# Reading the interface of a PhoE minibinder, edit by edit

The starting design is a helical minibinder of 63 residues, modelled against the broad specificity phosphatase PhoE from Rhodobacterales.

Target: MRVFYLSHPQIALDRQVPVPRWGLNHQGRLRLEAALSMSWHRKITRIVSSTESKAMETAAHFAEAKSLPLTAFPELHENDRSATGFLPPEEFEAVADAFFAHPDKSIRGWEPARRAQARVIAAVGQVLDGHETGDVLICGHGGVGTLLMLSLAGKPISRDADQPAGGGNLFAFDPESRALLFGWTPLEEMPPL

Starting design: MTDEEIEKAFKENGITPSLLYKLYKAYDDSKKAKEAYNIKMSLPVLKAILKQLKESYKNYGRY

Modelled complex:
Amino acid sequence: MRVFYLSHPQIALDRQVPVPRWGLNHQGRLRLEAALSMSWHRKITRIVSSTESKAMETAAHFAEAKSLPLTAFPELHENDRSATGFLPPEEFEAVADAFFAHPDKSIRGWEPARRAQARVIAAVGQVLDGHETGDVLICGHGGVGTLLMLSLAGKPISRDADQPAGGGNLFAFDPESRALLFGWTPLEEMPPL
Amino acid sequence: MTDEEIEKAFKENGITPSLLYKLYKAYDDSKKAKEAYNIKMSLPVLKAILKQLKESYKNYGRY
């Protein structure tokens, strides 16, 4: 029994709406369509997402193909970056570097990394409470996903563990032992399991 | 190029999502990519598509 954590792939930027309401762009959707033919997800019996539009859309691709219900958990959301909103790429990278480097501090008003880590660990605990059989797919985000993965690996918070470019990466862990089975892997590189 | 134009070019040239990922990972050079995967589309069109692909990974996968 495995838990897969999948970050959403590429998004459609829309400066008219808040970032949590952004959906997937065409490239992101194509990557998910290609993933449906792979075998790593064949034993999934539960599909869960954050309440952010991009994560729900990601989860919906699998849920519809498998005829499984989709359950959303608000506390699975990305680290709260609402204090800055959209940032140009260079500025975003600088703030993100500081966020990981100073996990106990609020950088530019962002939710501190350590607080986000504790929140997502607790949310995963709620998702898995009472789970009996089959694999679980959790569709979430790269930022809090890296924080969760580092906790499962017993490693300190660091940006060195950040996901590969483009999103659409997954890791897996054992729900009982909470041992990390493998780290961030692009969808396209997933082997048969 | 618009999403519709890109999708049409993919269909006309047999470019699957799996091949597209390989192009992104293996080759930054459009000429090498065209030769390695026997891609029939013109080099200028392929260059434009690969540029958009690399920007999509860079700019639209973070949020």
């Amino acid at each position: 029994m495995r838990v897969f954590y999948l970050s959403h792939p590429q998004i459609a930027l829309d400066r008219q709406v808040p970032v949590p309401r952004w959906g997937l762009n065409h490239q992101g959707r194509l990557r998910l369509e290609a993933a449906l033919s792979m075998s790593w997800h064949r034993k999934i019996t539960r599909i869960v997402s954050s309440t952010e539009s991009k994560a729900m859309e990601t989860a919906a691709h699998f849920a519809e193909a498998k005829s499984l219900p989709l359950t959303a958990f608000p506390e699975l959301h990305e680290n709260d970056r609402s204090a800055t909103g959209f940032l140009p790429p260079e500025e975003f990278e600088a703030v993100a570097d500081a966020f990981f480097a100073h996990p106990d501090k609020s950088i530019r008003g962002w939710e501190p990394a350590r607080r986000a880590q504790a929140r997502v660990i607790a949310a995963v605990g709620q998702v898995l409470d009472g789970h009996e059989t089959g694999d679980v797919l959790i569709c979430g985000h790269g930022g809090v996903g890296t924080l969760l993965m580092l906790s499962l690996a017993g490693k300190p918070i660091s940006r060195d563990a950040d996901q590969p470019a483009g999103g659409g990466n997954l890791f897996a862990f054992d729900p009982e032992s909470r041992a990390l089975l493998f780290g961030w892997t692009p969808l396209e590189e997933m082997p048969p399991l | 190029m618009t999403d519709e134009e890109i999708e049409k070019a993919f269909k006309e040239n047999g470019i699957t999502p799996s091949l597209l990922y390989k192009l992104y990972k293996a080759y930054d050079d459009s000429k090498k990519a065209k030769e390695a995967y026997n891609i029939k589309m013109s080099l200028p069109v392929l260059k434009a598509i690969l540029k958009q692909l690399k920007e999509s990974y860079k700019n639209y996968g973070r949020y």

In the binder's first helix, D3 rests on target H26. In its second, P17 meets target A34, and Y21 meets target E188 and E189. Its fourth helix sets L53 against target Q27 and Y57 against target R31. In its tail, R62 forms a salt bridge with target E93, while Y63 lies among target V19, W22, F86 and F92.

The structures and binding outcomes here are all computed predictions, not measurements. Each step edits the working design, meaning the best one so far.

## D3H, Y21H and L53Q

Binder D3 touches target H26, binder Y21 hydrogen-bonds to target E189, and binder L53 leans on target Q27. What happens with histidine at the first two positions and glutamine at the third?

The predicted effect is negative, so the edits are dropped. The variant cannot be placed reliably on the target, and no single edit can be blamed.

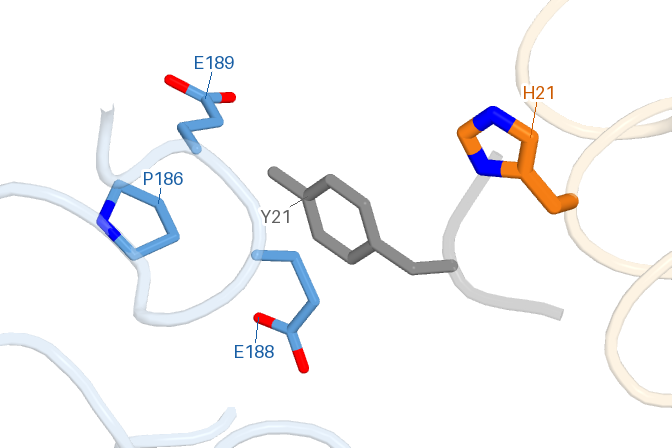
Y21H, overlaid on the earlier pose near target P186, E188 and E189, with the old side chain gray, the new one orange and target residues blue. Throughout, dashed lines are the polar contacts of just the one model drawn; a bond that most other predictions lack is treated as absent in the text.

## S56H and Y60H

Binder S56 grazes target Q10, N25 and Q27. Binder Y60 lies against target Q10, I11 and L13, with a backbone hydrogen bond to I11. Does histidine suit these sites?

The pair is computed to be unfavorable and is set aside. No dependable pose emerges, though a ring may be too bulky at position 56.

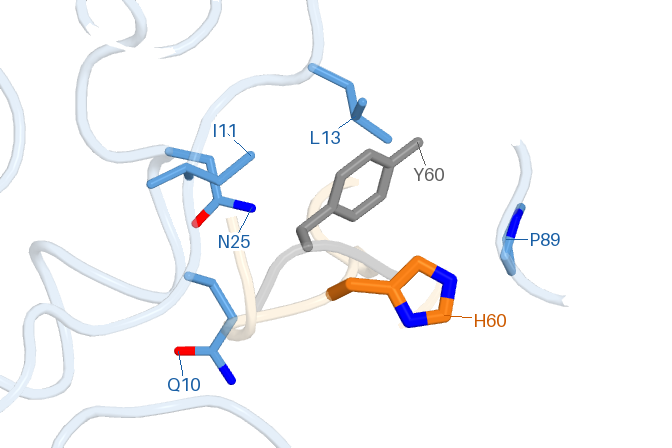
Y60H beside target Q10, I11 and L13.

## L53H

Binder L53 offers target Q27 a nonpolar surface. How does a small polar ring compare?

Its predicted effect is negative, and leucine stays. The new contacts are uncertain, but histidine may cost more to strip of water than it recovers at the interface.

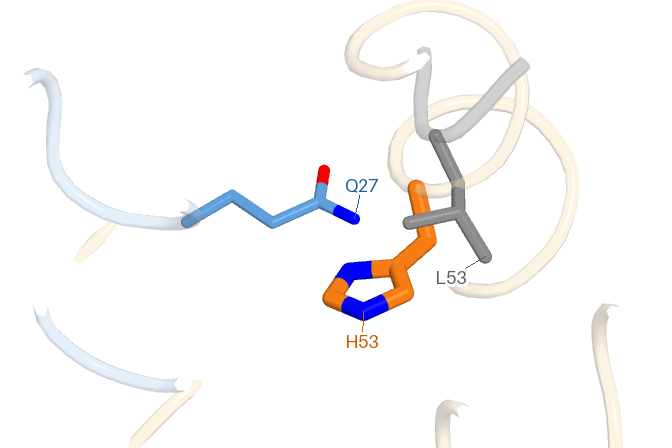
L53H next to target Q27.

## P17E and Y57F

Binder P17 sits on target A34. Binder Y57 touches target R31, A165 and G166, hydrogen-bonding to R31 and to the G166 backbone. What follows from adding a charge at 17 and removing the hydroxyl at 57?

This step is computed to be unfavorable and is not kept. Without a trustworthy pose, losing the proline and losing the bond to R31 are both plausible causes.

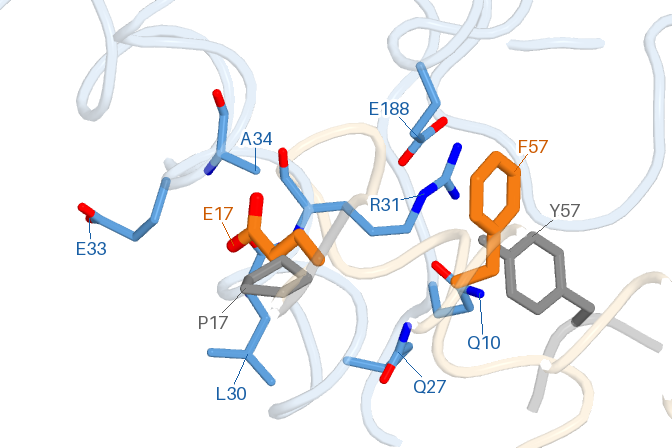
Y57F and P17E, overlaid on the earlier pose near target Q27, R31, E33 and A34.

## S18I and L53F

Binder S18, in the second helix, has no steady partner, and binder L53 touches target Q27. What do larger hydrophobic side chains do here?

The predicted effect is strongly positive, and both edits enter the working design. Binder I18 reaches target A34 and E188, while binder F53 covers target Q27 and R31. Elsewhere, binder D3 and E7 gain hydrogen bonds to target H26, and binder I6 settles against it. Binder Y57 loses its backbone bond to target G166, and binder Y60 leaves target Q10.

The new side chains probably bury more surface, including the carbon stems of polar target residues, although their separate shares are unknown.

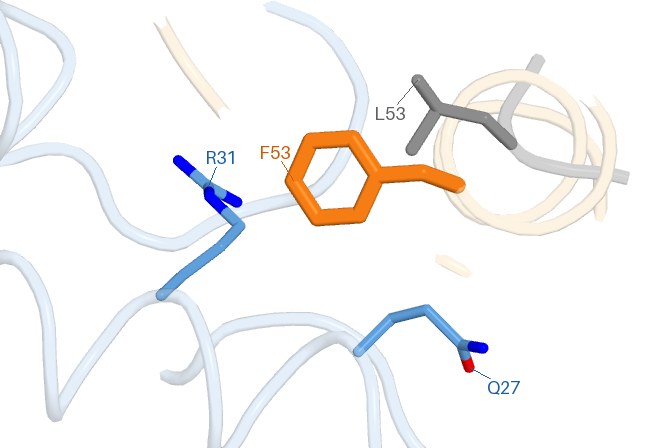
L53F with target Q27 and R31.

## D3T and S56L

In the working design, D3 hydrogen-bonds to target H26, and S56 hydrogen-bonds to target Q10 while touching target Q27. How do threonine and leucine fare in their places?

Together they are computed to be strongly unfavorable, and neither is retained. The binder's placement becomes uncertain. Leucine cannot make serine's side-chain hydrogen bond, and threonine may be a poorer partner for H26.

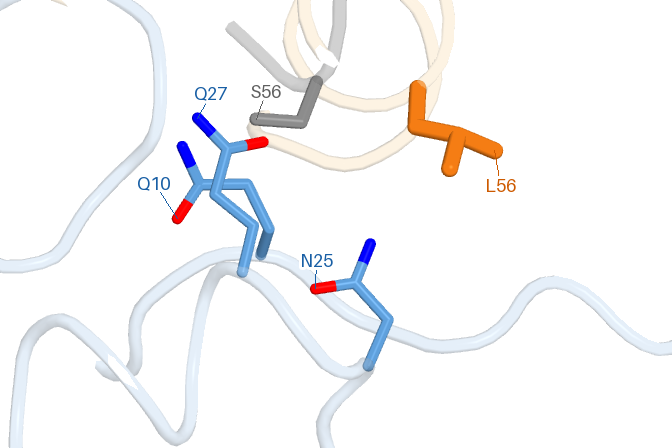
S56L among target Q10, N25 and Q27.

## P17A

Binder P17 now nestles against L30, E33 and A34 on a target helix. Can alanine do the same job?

The predicted effect is strongly negative, so proline remains. No reliable pose is found. Proline's ring may supply both a close fit and a backbone restraint near the start of the binder's second helix.

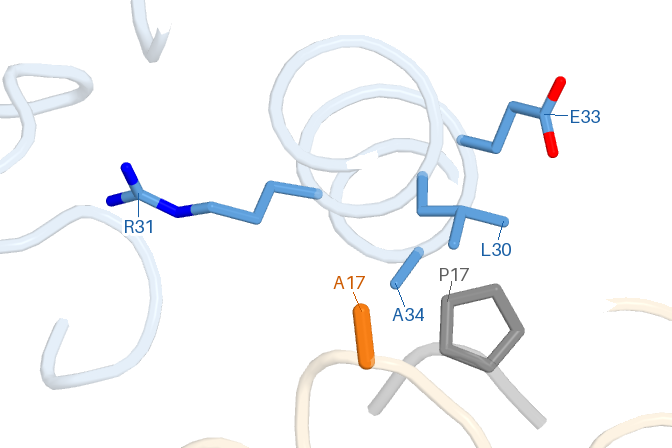
P17A facing target L30, R31, E33 and A34.

## E12K, V45K and Y60N

Binder E12 and V45, in the first and fourth helices, make no lasting target contact, while binder Y60 touches target L13. What comes of two lysines and a smaller, polar tail residue?

The combination is computed to be favorable, and all three edits carry forward. Binder N60 touches target G166, and neither lysine finds a steady partner. Asparagine may suit the tail's shape, but this step cannot separate that from the change in charge.

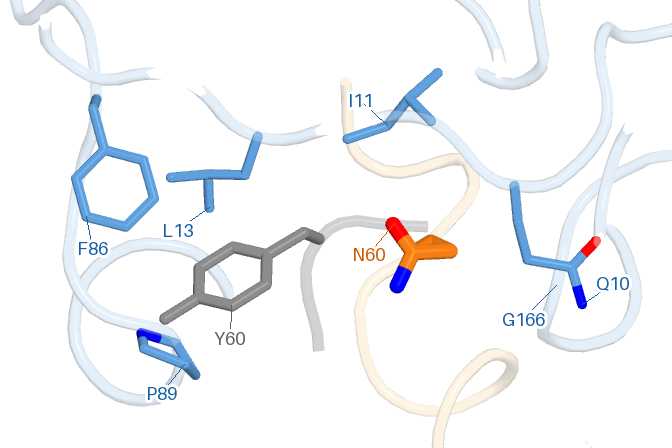
Y60N with target I11, L13 and G166.

## N60Y

Binder N60 lies against target G166. What if tyrosine returns while the lysines stay?

The reversal has a negative predicted effect, so N60 is kept. Tyrosine reaches target I11 and L13 instead of G166. This isolates a preference for asparagine in this background, perhaps because it accommodates loop geometry more easily.

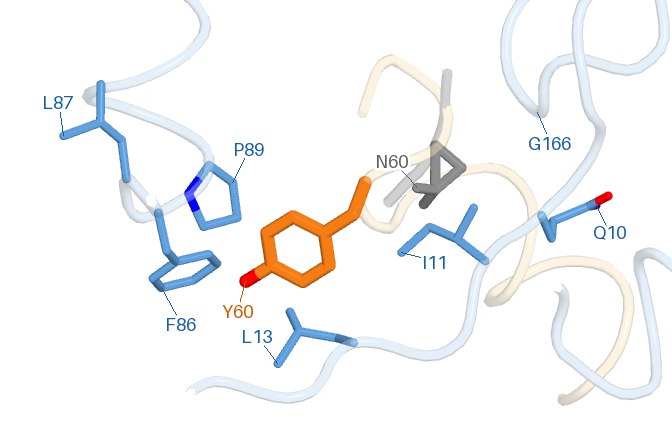
N60Y with target I11, L13 and G166.

## Y21F and F53V

Binder Y21 rests on target E188 and E189 and hydrogen-bonds to the latter. Binder F53 spans target Q27 and R31. What does trimming both side chains do?

It is computed to be highly unfavorable, leaving the working design unchanged. The pose is unresolved, but phenylalanine lacks the hydroxyl to bond with E189, and valine probably cannot cover the surface that F53 does.

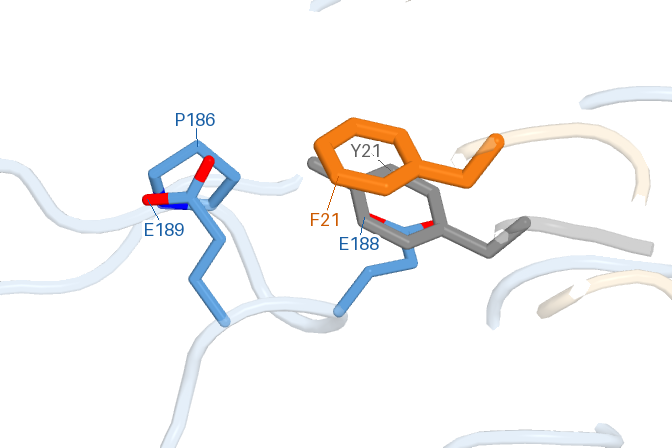
Y21F near target P186, E188 and E189.

## L20R, S56V and Y63F

Binder L20 brushes target L30, and binder S56 hydrogen-bonds to target Q10. Binder Y63, in its largely aromatic pocket, bonds to the backbone of target L87. How does adding an arginine and removing both hydroxyls play out?

A large negative effect is predicted, and the edits are discarded. No convincing placement remains. Lost hydrogen bonds could be responsible, as could a charge near target L30.

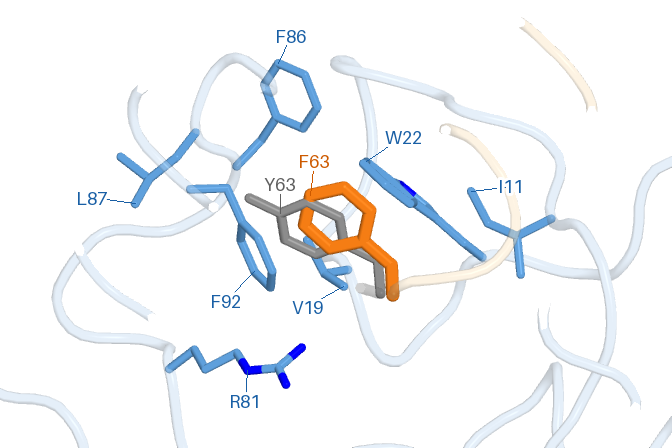
Y63F among target V19, W22, F86, L87 and F92.

## P17M

Binder P17 contacts target E33 and A34. Does a longer, flexible hydrophobic side chain suit this spot?

Methionine is computed to be strongly unfavorable, and proline stays. Its contacts cannot be assigned with confidence. Since alanine also loses, proline's shape or rigidity seems to matter more than nonpolar character alone.

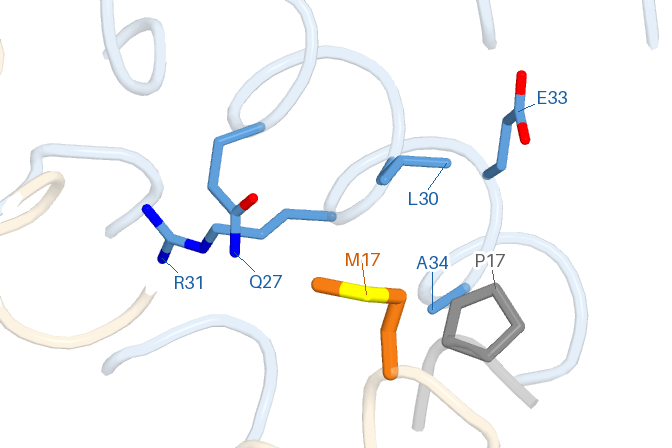
P17M facing target L30, E33 and A34.

## D3E, E7Y and Y21H

Binder D3 and E7 both touch target H26, with E7 hydrogen-bonding to it, and binder Y21 bonds to target E189. What results from a longer acid at 3, tyrosine at 7 and histidine at 21?

The predicted effect is large and negative, so none is adopted. The complex is too uncertain to read. Y21H appears in an earlier unfavorable combination too, and histidine may fall short of E189, but neither step isolates it.

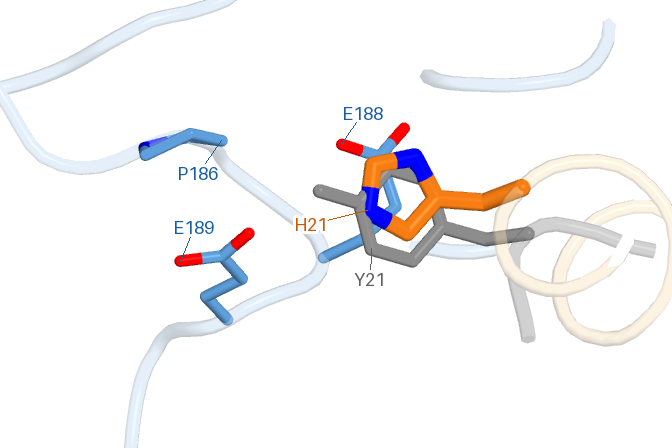
Y21H near target P186, E188 and E189.

## F10L

Binder F10, in the first helix, only skims target L30. Does changing it to leucine matter?

The edit is computed to be favorable and joins the working design. Binder L10 touches target L30 just as lightly, so the contacts do not explain the gain.

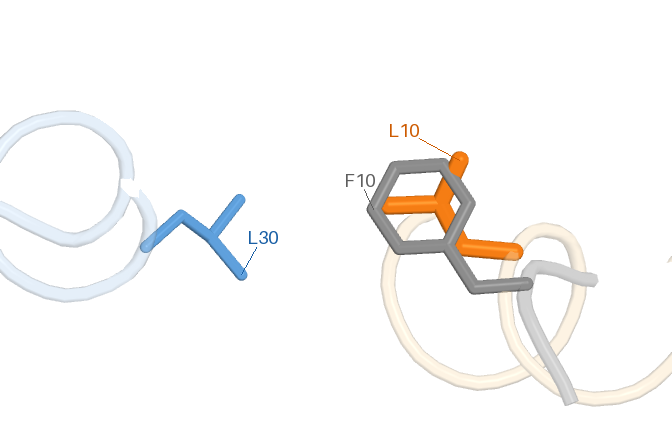
F10L beside target L30.

## E7Q, N59I and G61I

Binder E7 hydrogen-bonds to target H26, and binder N59 has no steady partner. In the tail, binder G61 lightly touches target H8, Q163, G166 and G167. What do a neutral amide and two isoleucines bring?

Their predicted effect is strongly negative, and the working design stands. Binder Q7 keeps the bond to H26, and I59 finds no partner. Binder I61 meets target A165, and binder R62 gains a salt bridge to target D162. These contacts do not account for the loss, though replacing glycine with a branched residue may strain the tail.

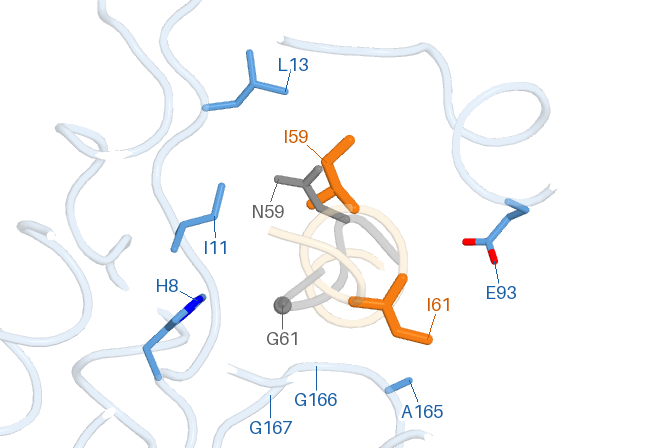
G61I and N59I with target H8, A165, G166 and G167.

## The resulting design and what PhoE asks of a binder

The best design carries F10L, E12K, S18I, V45K, L53F and Y60N. It is computed to be far more favorable than the start, with a confidently modelled interface.

Final design: MTDEEIEKALKKNGITPILLYKLYKAYDDSKKAKEAYNIKMSLPKLKAILKQFKESYKNNGRY

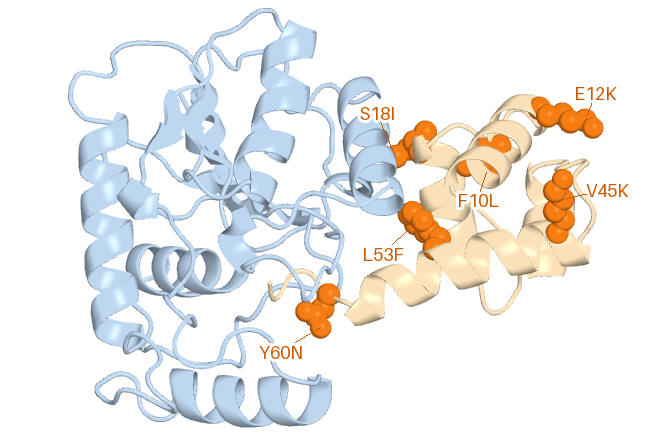
The final complex, with the target pale blue, the binder pale orange and side chains that differ from the start as orange spheres.

Along the target helix from H26 to A34, the predictions favor a binder with proline at 17 and hydrophobic bulk at 18 and 53, supplied jointly by isoleucine and phenylalanine. They also favor leucine over phenylalanine at 10, and asparagine over tyrosine at 60.

The favored design surrounds this packing with polar partners: D3 and E7 for target H26, S56 for target Q10, Y57 for target R31, and Y21 and K25 for target E189. Its tail pairs R62 with target E93 and seats Y63 in the aromatic pocket. Support for these positions is less direct, coming from modelled contacts or combined edits.

The predictions argue most clearly against alanine or methionine at binder position 17 and histidine at 53. More tentatively, they discourage removing the hydroxyls at 21, 57 and 63, or putting bulky side chains at 56 and 61.